# Editing a minibinder against a perlucin-like protein

The target is a perlucin-like protein from Veneridae.

Target sequence: MMKLWIISVYVVSVVYGQCPNGWIHHDTSCYRLRSDTETWINAKNVCELDKAYLAEIGDERENTFIHGLITDNLNVWLGGTDLSTEGEWIWINSHSDMTYTKWRPTEPNNSAHDENCLEMDKNGLWNDRPCHYVQKYVCEKALSDQEIVG

Starting binder sequence: NELLDLLDDFLDDDDGDDISEDKLKRMAILFNQEPPESDIYREVVLKSRKSEKGTKLMDKIAEYYYKHILQ

Predicted structure:
């Protein structure tokens, strides 16, 4: 009796295992706060080694979830940039304009032409920062139909 | 492989962070043509992030690509 119940629970979990070890499931994506630090460009490239991208935030629930991943009052890189055209912020992986935003009051202010990369601060608000600064980052990847169905 | 050879040549050169525009353009094209799932992409990313010199090169490659190739 008890072993059949345990086997059934494990089979269901394995069949619907949704994110790899070290990644946290939210909605239709897997997220990982990396333990290493990088410049924005290198953070983007490292996420891509895992078939992921720097996290892109489409709504308030996603913003709150990603903020909840951050420990120790850290700032983290996200996938937003205006490197291609100053003042035009896009999500680099999806190549889309930002419809949802969570900028600090008065940000982005464009007062310095070298602040072309998006970070989330310890309060869950967005700031533009020079892309060469080294900090932690959040990778996101879609939960594919293969990962959902198995 | 041309991209890895250019990277190794740059990392072995003691000119600091300087790179000719011709080499920078060539690396920007080759890196951005490389599929992220390839062994070449992985080796470039892993090798370049081991040093400040390599990290700065990858920043320059991306800046060149977004500002001068994709425009």
């Amino acid at each position: 009796m008890m072993k059949l119940w345990i086997i059934s629970v494990y089979v269901v979990s394995v069949v619907y295992g949704q994110c790899p070890n070290g990644w946290i499931h939210h909605d239709t994506s897997c997220y990982r706060l990396r333990s290493d630090t990088e410049t924005w460009i290198n953070a983007k490239n490292v996420c891509e080694l895992d078939k992921a991208y720097l996290a892109e935030i489409g709504d308030e629930r996603e913003n709150t979830f990603i903020h909840g991943l951050i420990t120790d009052n850290l700032n983290v890189w996200l996938g937003g940039t205006d490197l291609s055209t100053e003042g035009e912020w896009i999500w680099i992986n999806s190549h889309s304009d930002m419809t949802y935003t969570k900028w600090r009051p008065t940000e982005p202010n464009n007062s310095a032409h070298d602040e072309n990369c998006l970070e989330m601060d310890k309060n869950g608000l967005w700031n533009d920062r020079p892309c060469h600064y080294v900090q932690k980052y959040v990778c996101e990847k879609a939960l594919s139909d293969q990962e959902i169905v198995g | 492989n041309e991209l890895l050879d250019l990277l190794d040549d740059f990392l072995d050169d003691d000119d600091g962070d300087d790179i000719s525009e011709d080499k920078l353009k060539r690396m920007a094209i080759l890196f951005n043509q490389e599929p992220p799932e390839s062994d070449i992409y992985r080796e470039v990313v892993l090798k370049s992030r081991k040093s400040e010199k390599g990290t700065k090169l990858m920043d320059k490659i991306a800046e060149y690509y977004y500002k001068h190739i994709l425009q």

Every structure and every effect on binding described here comes from computation rather than experiment.

## Step 1: Phe31Met and Glu63Leu

With Phe31Met and Glu63Leu, computed binding goes down sharply. Binder Phe31, in helix 2, rests against target Asn45, which methionine hardly reaches, and binder Val45 loses contact with target Val46. Position 63 only grazes target Leu83 either way, so the missing ring is the likelier cause, though neither edit is isolated. The starting design remains the template.

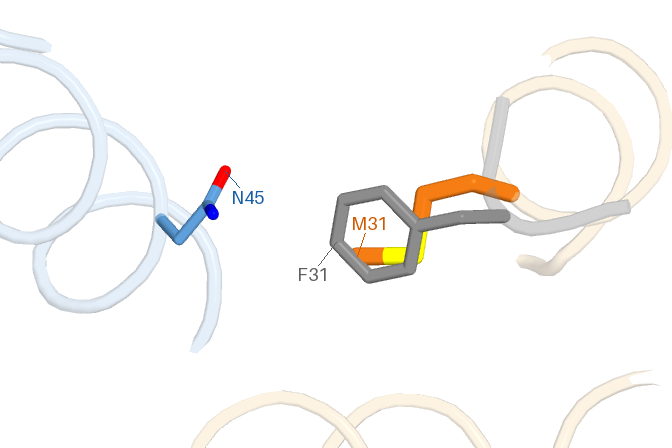
Phe31Met beside target Asn45, with the old side chain in gray, the new one in orange and the target in blue. The close-ups each come from a single predicted structure, whose polar contacts are dashed; the text counts only contacts that most of the models share.

## Step 2: Tyr41Glu and Leu46Glu

Tyr41Glu and Leu46Glu leave predicted affinity about the same. In helix 3, binder Glu41 gives up tyrosine's hydrogen bonds to target Asn45 and Glu48 and brings a like charge near the latter, while binder Glu46 largely withdraws from target Leu49. New contacts may compensate: binder Glu37 meets target Lys51, and binder Thr55 touches target Thr39 and hydrogen-bonds to Asn42. Neither edit is kept.

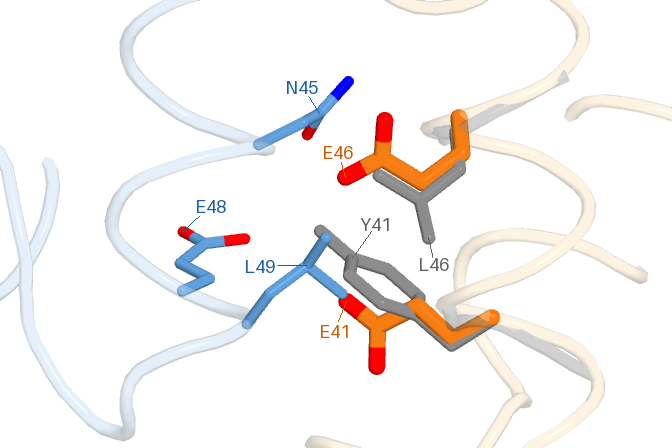
Tyr41Glu and Leu46Glu with target Asn45, Glu48 and Leu49.

## Step 3: Phe31Ile and Arg49Ser

Combining Phe31Ile with Arg49Ser is computed to be strongly unfavorable. In the template, Arg49 of helix 3 forms salt bridges with target Asp36 and Glu38 and lies against Val46. Serine is too short and uncharged to do this, and isoleucine lacks the ring that meets target Asn45. Either loss could matter, but the variant cannot be placed reliably on the target and is dropped.

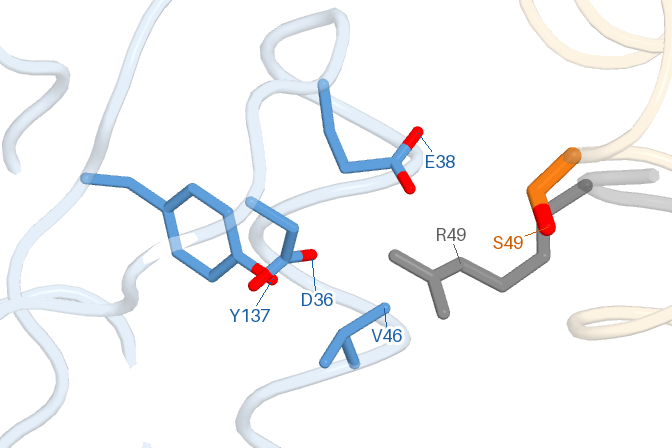
Arg49Ser with target Asp36, Glu38, Val46 and Tyr137.

## Step 4: Leu46Phe

Leu46Phe is expected to enhance affinity. Both side chains sit against target Leu49, but the broader ring may seat the binder differently. Consistent with this, helix 4 gains contacts: binder Thr55 meets target Thr39 and hydrogen-bonds to Asn42, and binder Tyr66 forms a backbone hydrogen bond with target Ser84. Binder Val45 loses target Val46. Phe46 enters the template.

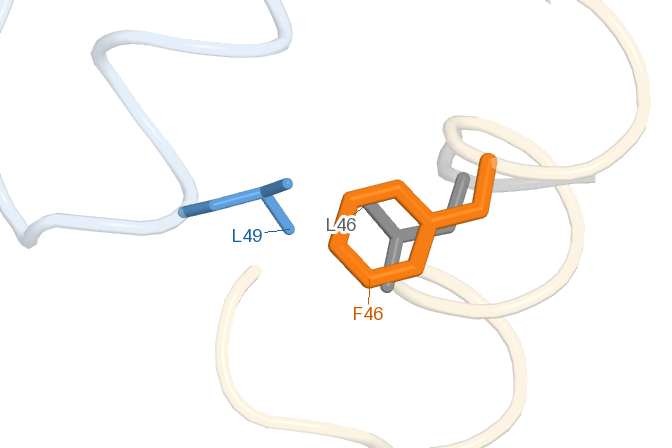
Leu46Phe beside target Leu49.

## Step 5: Tyr66His

Tyr66His makes the design much less likely to bind, by the model. Besides its backbone hydrogen bond, binder Tyr66 lies against Leu83 and Ile92 in the target's loops. The smaller, more polar histidine probably covers this hydrophobic patch poorly, although no dependable complex emerges to confirm it. Tyrosine stays.

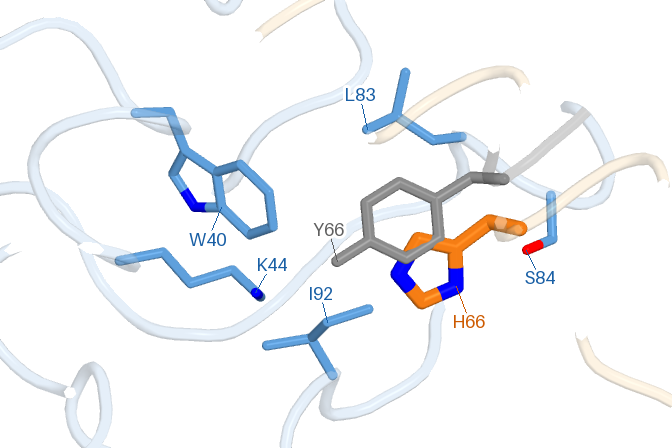
Tyr66His among target Trp40, Lys44, Leu83, Ser84 and Ile92.

## Step 6: Phe31Leu and Ala62Met

Phe31Leu with Ala62Met is expected to reduce affinity greatly. Binder Ala62, in helix 4, already touches target Ile41, so methionine may be too bulky there, while leucine removes the ring beside target Asn45. The variant's placement is uncertain, and the two effects cannot be separated. The template is unchanged.

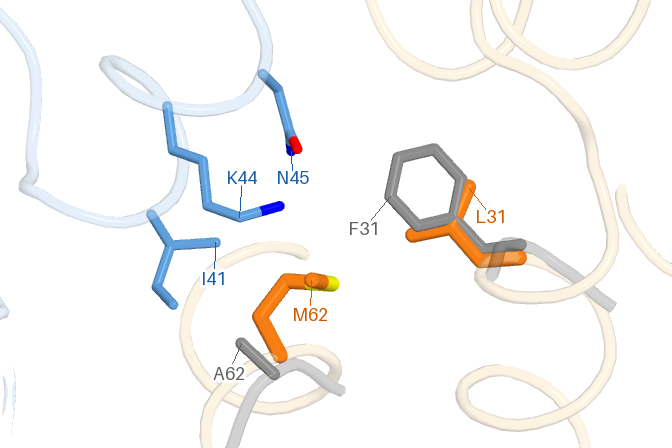
Ala62Met and Phe31Leu with target Ile41, Lys44 and Asn45.

## Step 7: Tyr41Phe and Thr55Ala

After Tyr41Phe and Thr55Ala, computed binding falls steeply. Each edit removes a hydroxyl group. Binder Phe41 contacts target Asn45 and Leu49 but loses tyrosine's hydrogen bonds, and binder Ala55 loses the one to target Asn42. The bond between binder Tyr66 and target Ser84 also disappears. These losses may add up, and the pair is discarded.

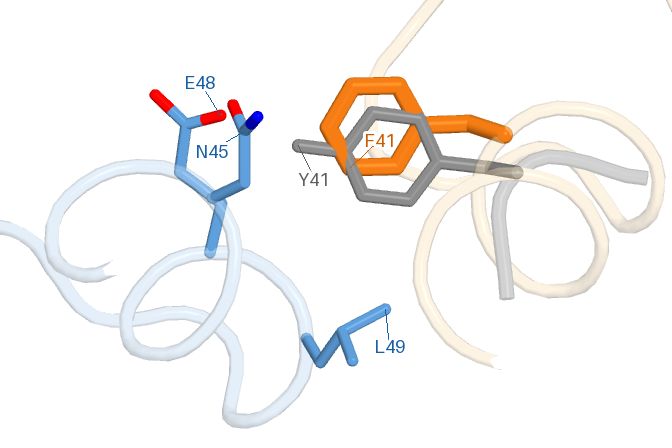
Tyr41Phe with target Asn45, Glu48 and Leu49.

## Step 8: Ser48Thr and Asp59Asn

Ser48Thr with Asp59Asn is computed to be favorable. Their own contacts do not explain why: binder position 48 has no consistent target partner, and position 59 only brushes target Thr39, Ile41 and His132 before and after. Binder Met58 now settles against target Ile41, a hydrophobic contact that may help, while binder Thr55 loses target Thr39. Both edits carry forward.

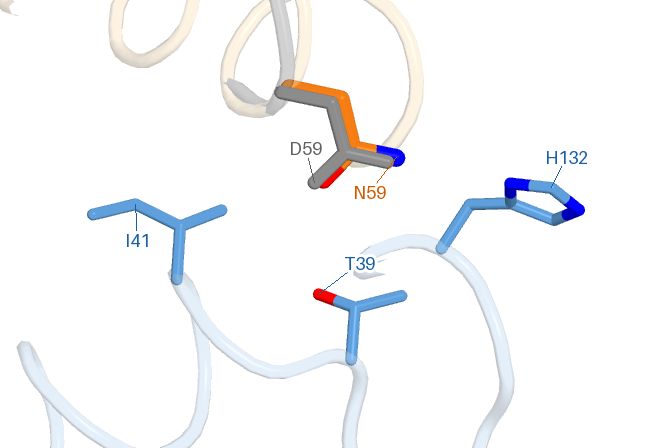
Asp59Asn near target Thr39, Ile41 and His132.

## Step 9: Met58His and Lys67His

Met58His and Lys67His bring a large drop in predicted affinity. Binder Lys67 scarcely reaches target Leu83, whereas the flexible, nonpolar binder Met58 fits against target Ile41. A rigid, polar ring at position 58 is therefore the more plausible cause, but the edits are paired and the modelled complex is unreliable. Neither is adopted.

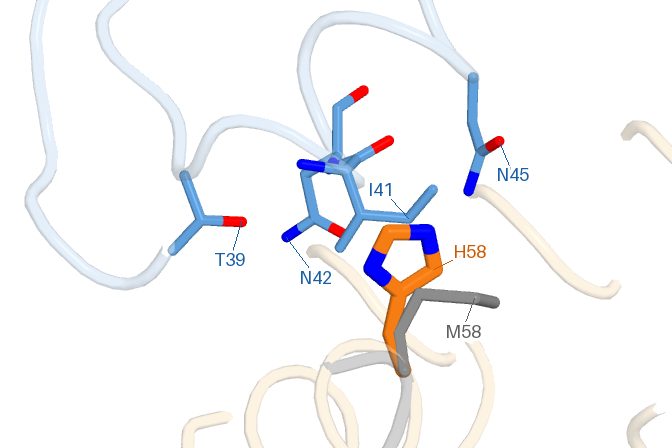
Met58His, laid onto the template's pose, with target Thr39, Ile41, Asn42 and Asn45.

## Step 10: Pro36Asp

Pro36Asp is computed to be highly unfavorable. Binder Pro36 sits in a loop at the fringe of target Glu48 and Leu49. Aspartate puts a negative charge close to that glutamate, and binder Met58 loses target Ile41. Repulsion is a likely explanation, perhaps together with a looser loop. The template keeps proline.

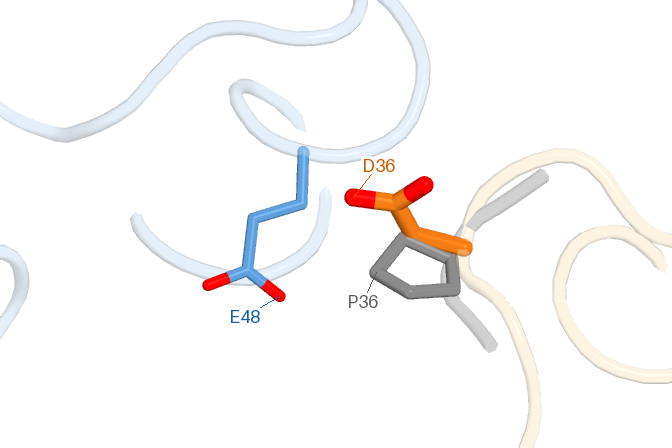
Pro36Asp beside target Glu48.

## Step 11: Tyr41Phe and Leu70Ala

With Tyr41Phe and Leu70Ala, computed binding goes up. Binder Phe41 lies against target Asn45, Glu48 and Leu49, suggesting that ring packing can suffice without tyrosine's hydrogen bonds. Binder position 70 only skims target Ser84 either way, and binder Arg49 loses some packing with target Glu38. The contrast with step 7 could reflect the retained Thr55, Leu70Ala or the changed template. Both edits are kept.

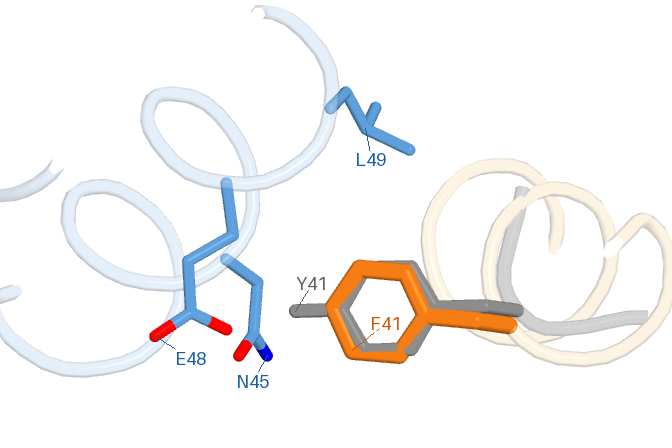
Tyr41Phe alongside target Asn45, Glu48 and Leu49.

## Step 12: Phe41Tyr and Phe46Glu

Phe41Tyr and Phe46Glu together are computed to be about neutral. Binder Tyr41 regains hydrogen bonds to target Asn45 and Glu48, while binder Glu46 makes little contact with target Leu49. A hydrogen bond that the template now has between its Asn59 and target Thr39 is lost. Gains and losses may cancel, and the template stands.

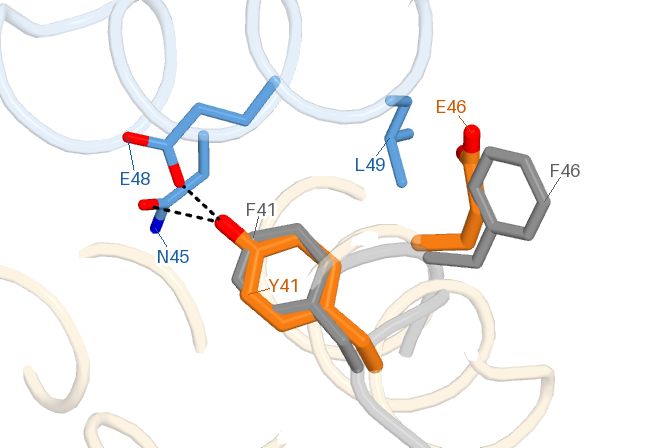
Phe41Tyr and Phe46Glu with target Asn45, Glu48 and Leu49.

## Step 13: Pro36Leu and Thr55Ala

Pro36Leu with Thr55Ala hardly changes computed binding. Uncharged leucine rests on target Glu48, as proline does in this template. The hydrogen bonds to target Asn42 and Thr39 vanish, perhaps offset by new packing of binder Arg49 on target Glu38 and binder Asn59 on target His132. This variant contains both Phe41 and Ala55, so their cost in step 7 appears to depend on context. Neither edit is retained.

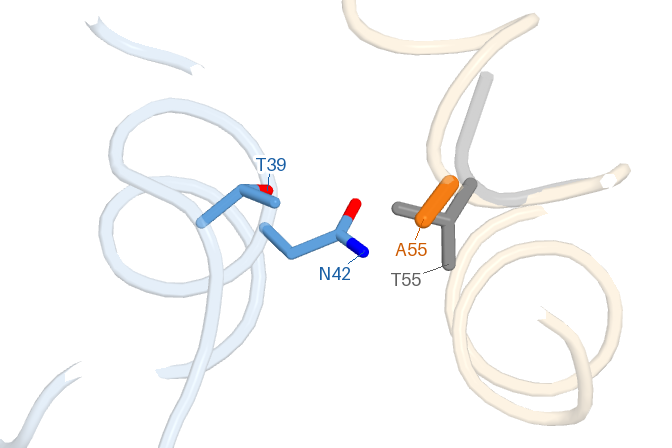
Thr55Ala near target Thr39 and Asn42.

## Step 14: Lys67Arg

Lys67Arg leaves the design about as likely to bind, by the model. Where lysine only grazes target Leu83, arginine lies against it and hydrogen-bonds to target Asn116. The cost of ordering and desolvating a long, charged side chain may cancel these gains. Lysine stays in the template.

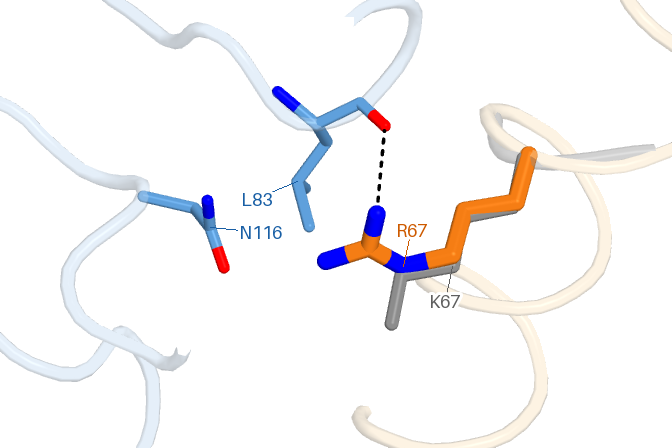
Lys67Arg with target Leu83 and Asn116.

## Step 15: Asp22Glu and Thr55Ile

Asp22Glu and Thr55Ile are expected to reduce affinity severely. Binder Asp22, in helix 2, has no lasting target contact, which directs suspicion to position 55. Isoleucine cannot reproduce threonine's hydrogen bond to target Asn42 and, unlike alanine, adds bulk. Crowding remains a guess, since the variant has no well-defined placement. Both edits are set aside.

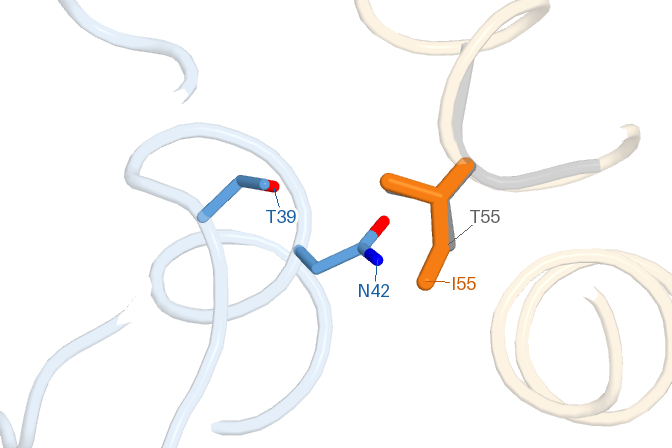
Thr55Ile, laid onto the template's pose, with target Thr39 and Asn42.

## Step 16: Phe41Tyr and Arg49Trp

Phe41Tyr with Arg49Trp sends computed binding far down. No trustworthy complex results, but earlier templates accommodate Tyr41, so tryptophan is the likelier cause. Its bulky, neutral ring cannot replace arginine's salt bridges to target Asp36 and Glu38. Neither edit is kept.

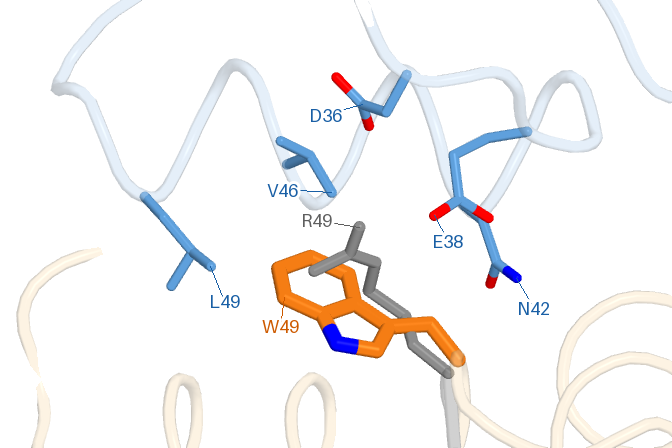
Arg49Trp, laid onto the template's pose, with target Asp36, Glu38, Asn42, Val46 and Leu49.

## The resulting design and the target's preferences

The best design is the template from step 11, carrying Tyr41Phe, Leu46Phe, Ser48Thr, Asp59Asn and Leu70Ala. Its computed binding is far better than that of the starting design, and its interface is predicted with confidence.

Final binder sequence: NELLDLLDDFLDDDDGDDISEDKLKRMAILFNQEPPESDIFREVVFKTRKSEKGTKLMNKIAEYYYKHIAQ

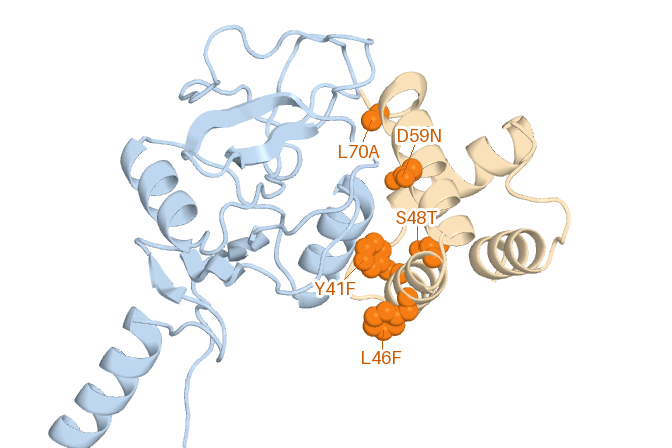
The final complex, with the target in pale blue, the binder in pale orange and side chains that differ from the start as orange spheres.

The predictions favor nonpolar side chains along the target helix that runs from Ile41 to Leu49. Binder Phe31, Phe41, Val45 and Phe46, joined by Arg42, cover target Asn45 and Leu49, while binder Met58 and the small Ala62 meet target Ile41. Beyond that helix, the binder's Tyr66 ring covers target Leu83 and Ile92. Binder positions 41 and 46 are fairly tolerant, although Leu46Phe is the only improvement traced to a single edit.

The favored polar contacts are the salt bridges from binder Arg49 to target Asp36 and Glu38, despite target Arg34 nearby. Small polar residues at binder positions 55 and 59 add hydrogen bonds to target Asn42 and Thr39, though these can be dispensable.

On the binder, the predictions argue most directly against histidine at position 66 and aspartate at 36, near target Glu48. Paired edits also suggest avoiding loss of the Phe31 ring or the Arg49 charge, a polar ring at 58, and extra bulk at 55 or 62.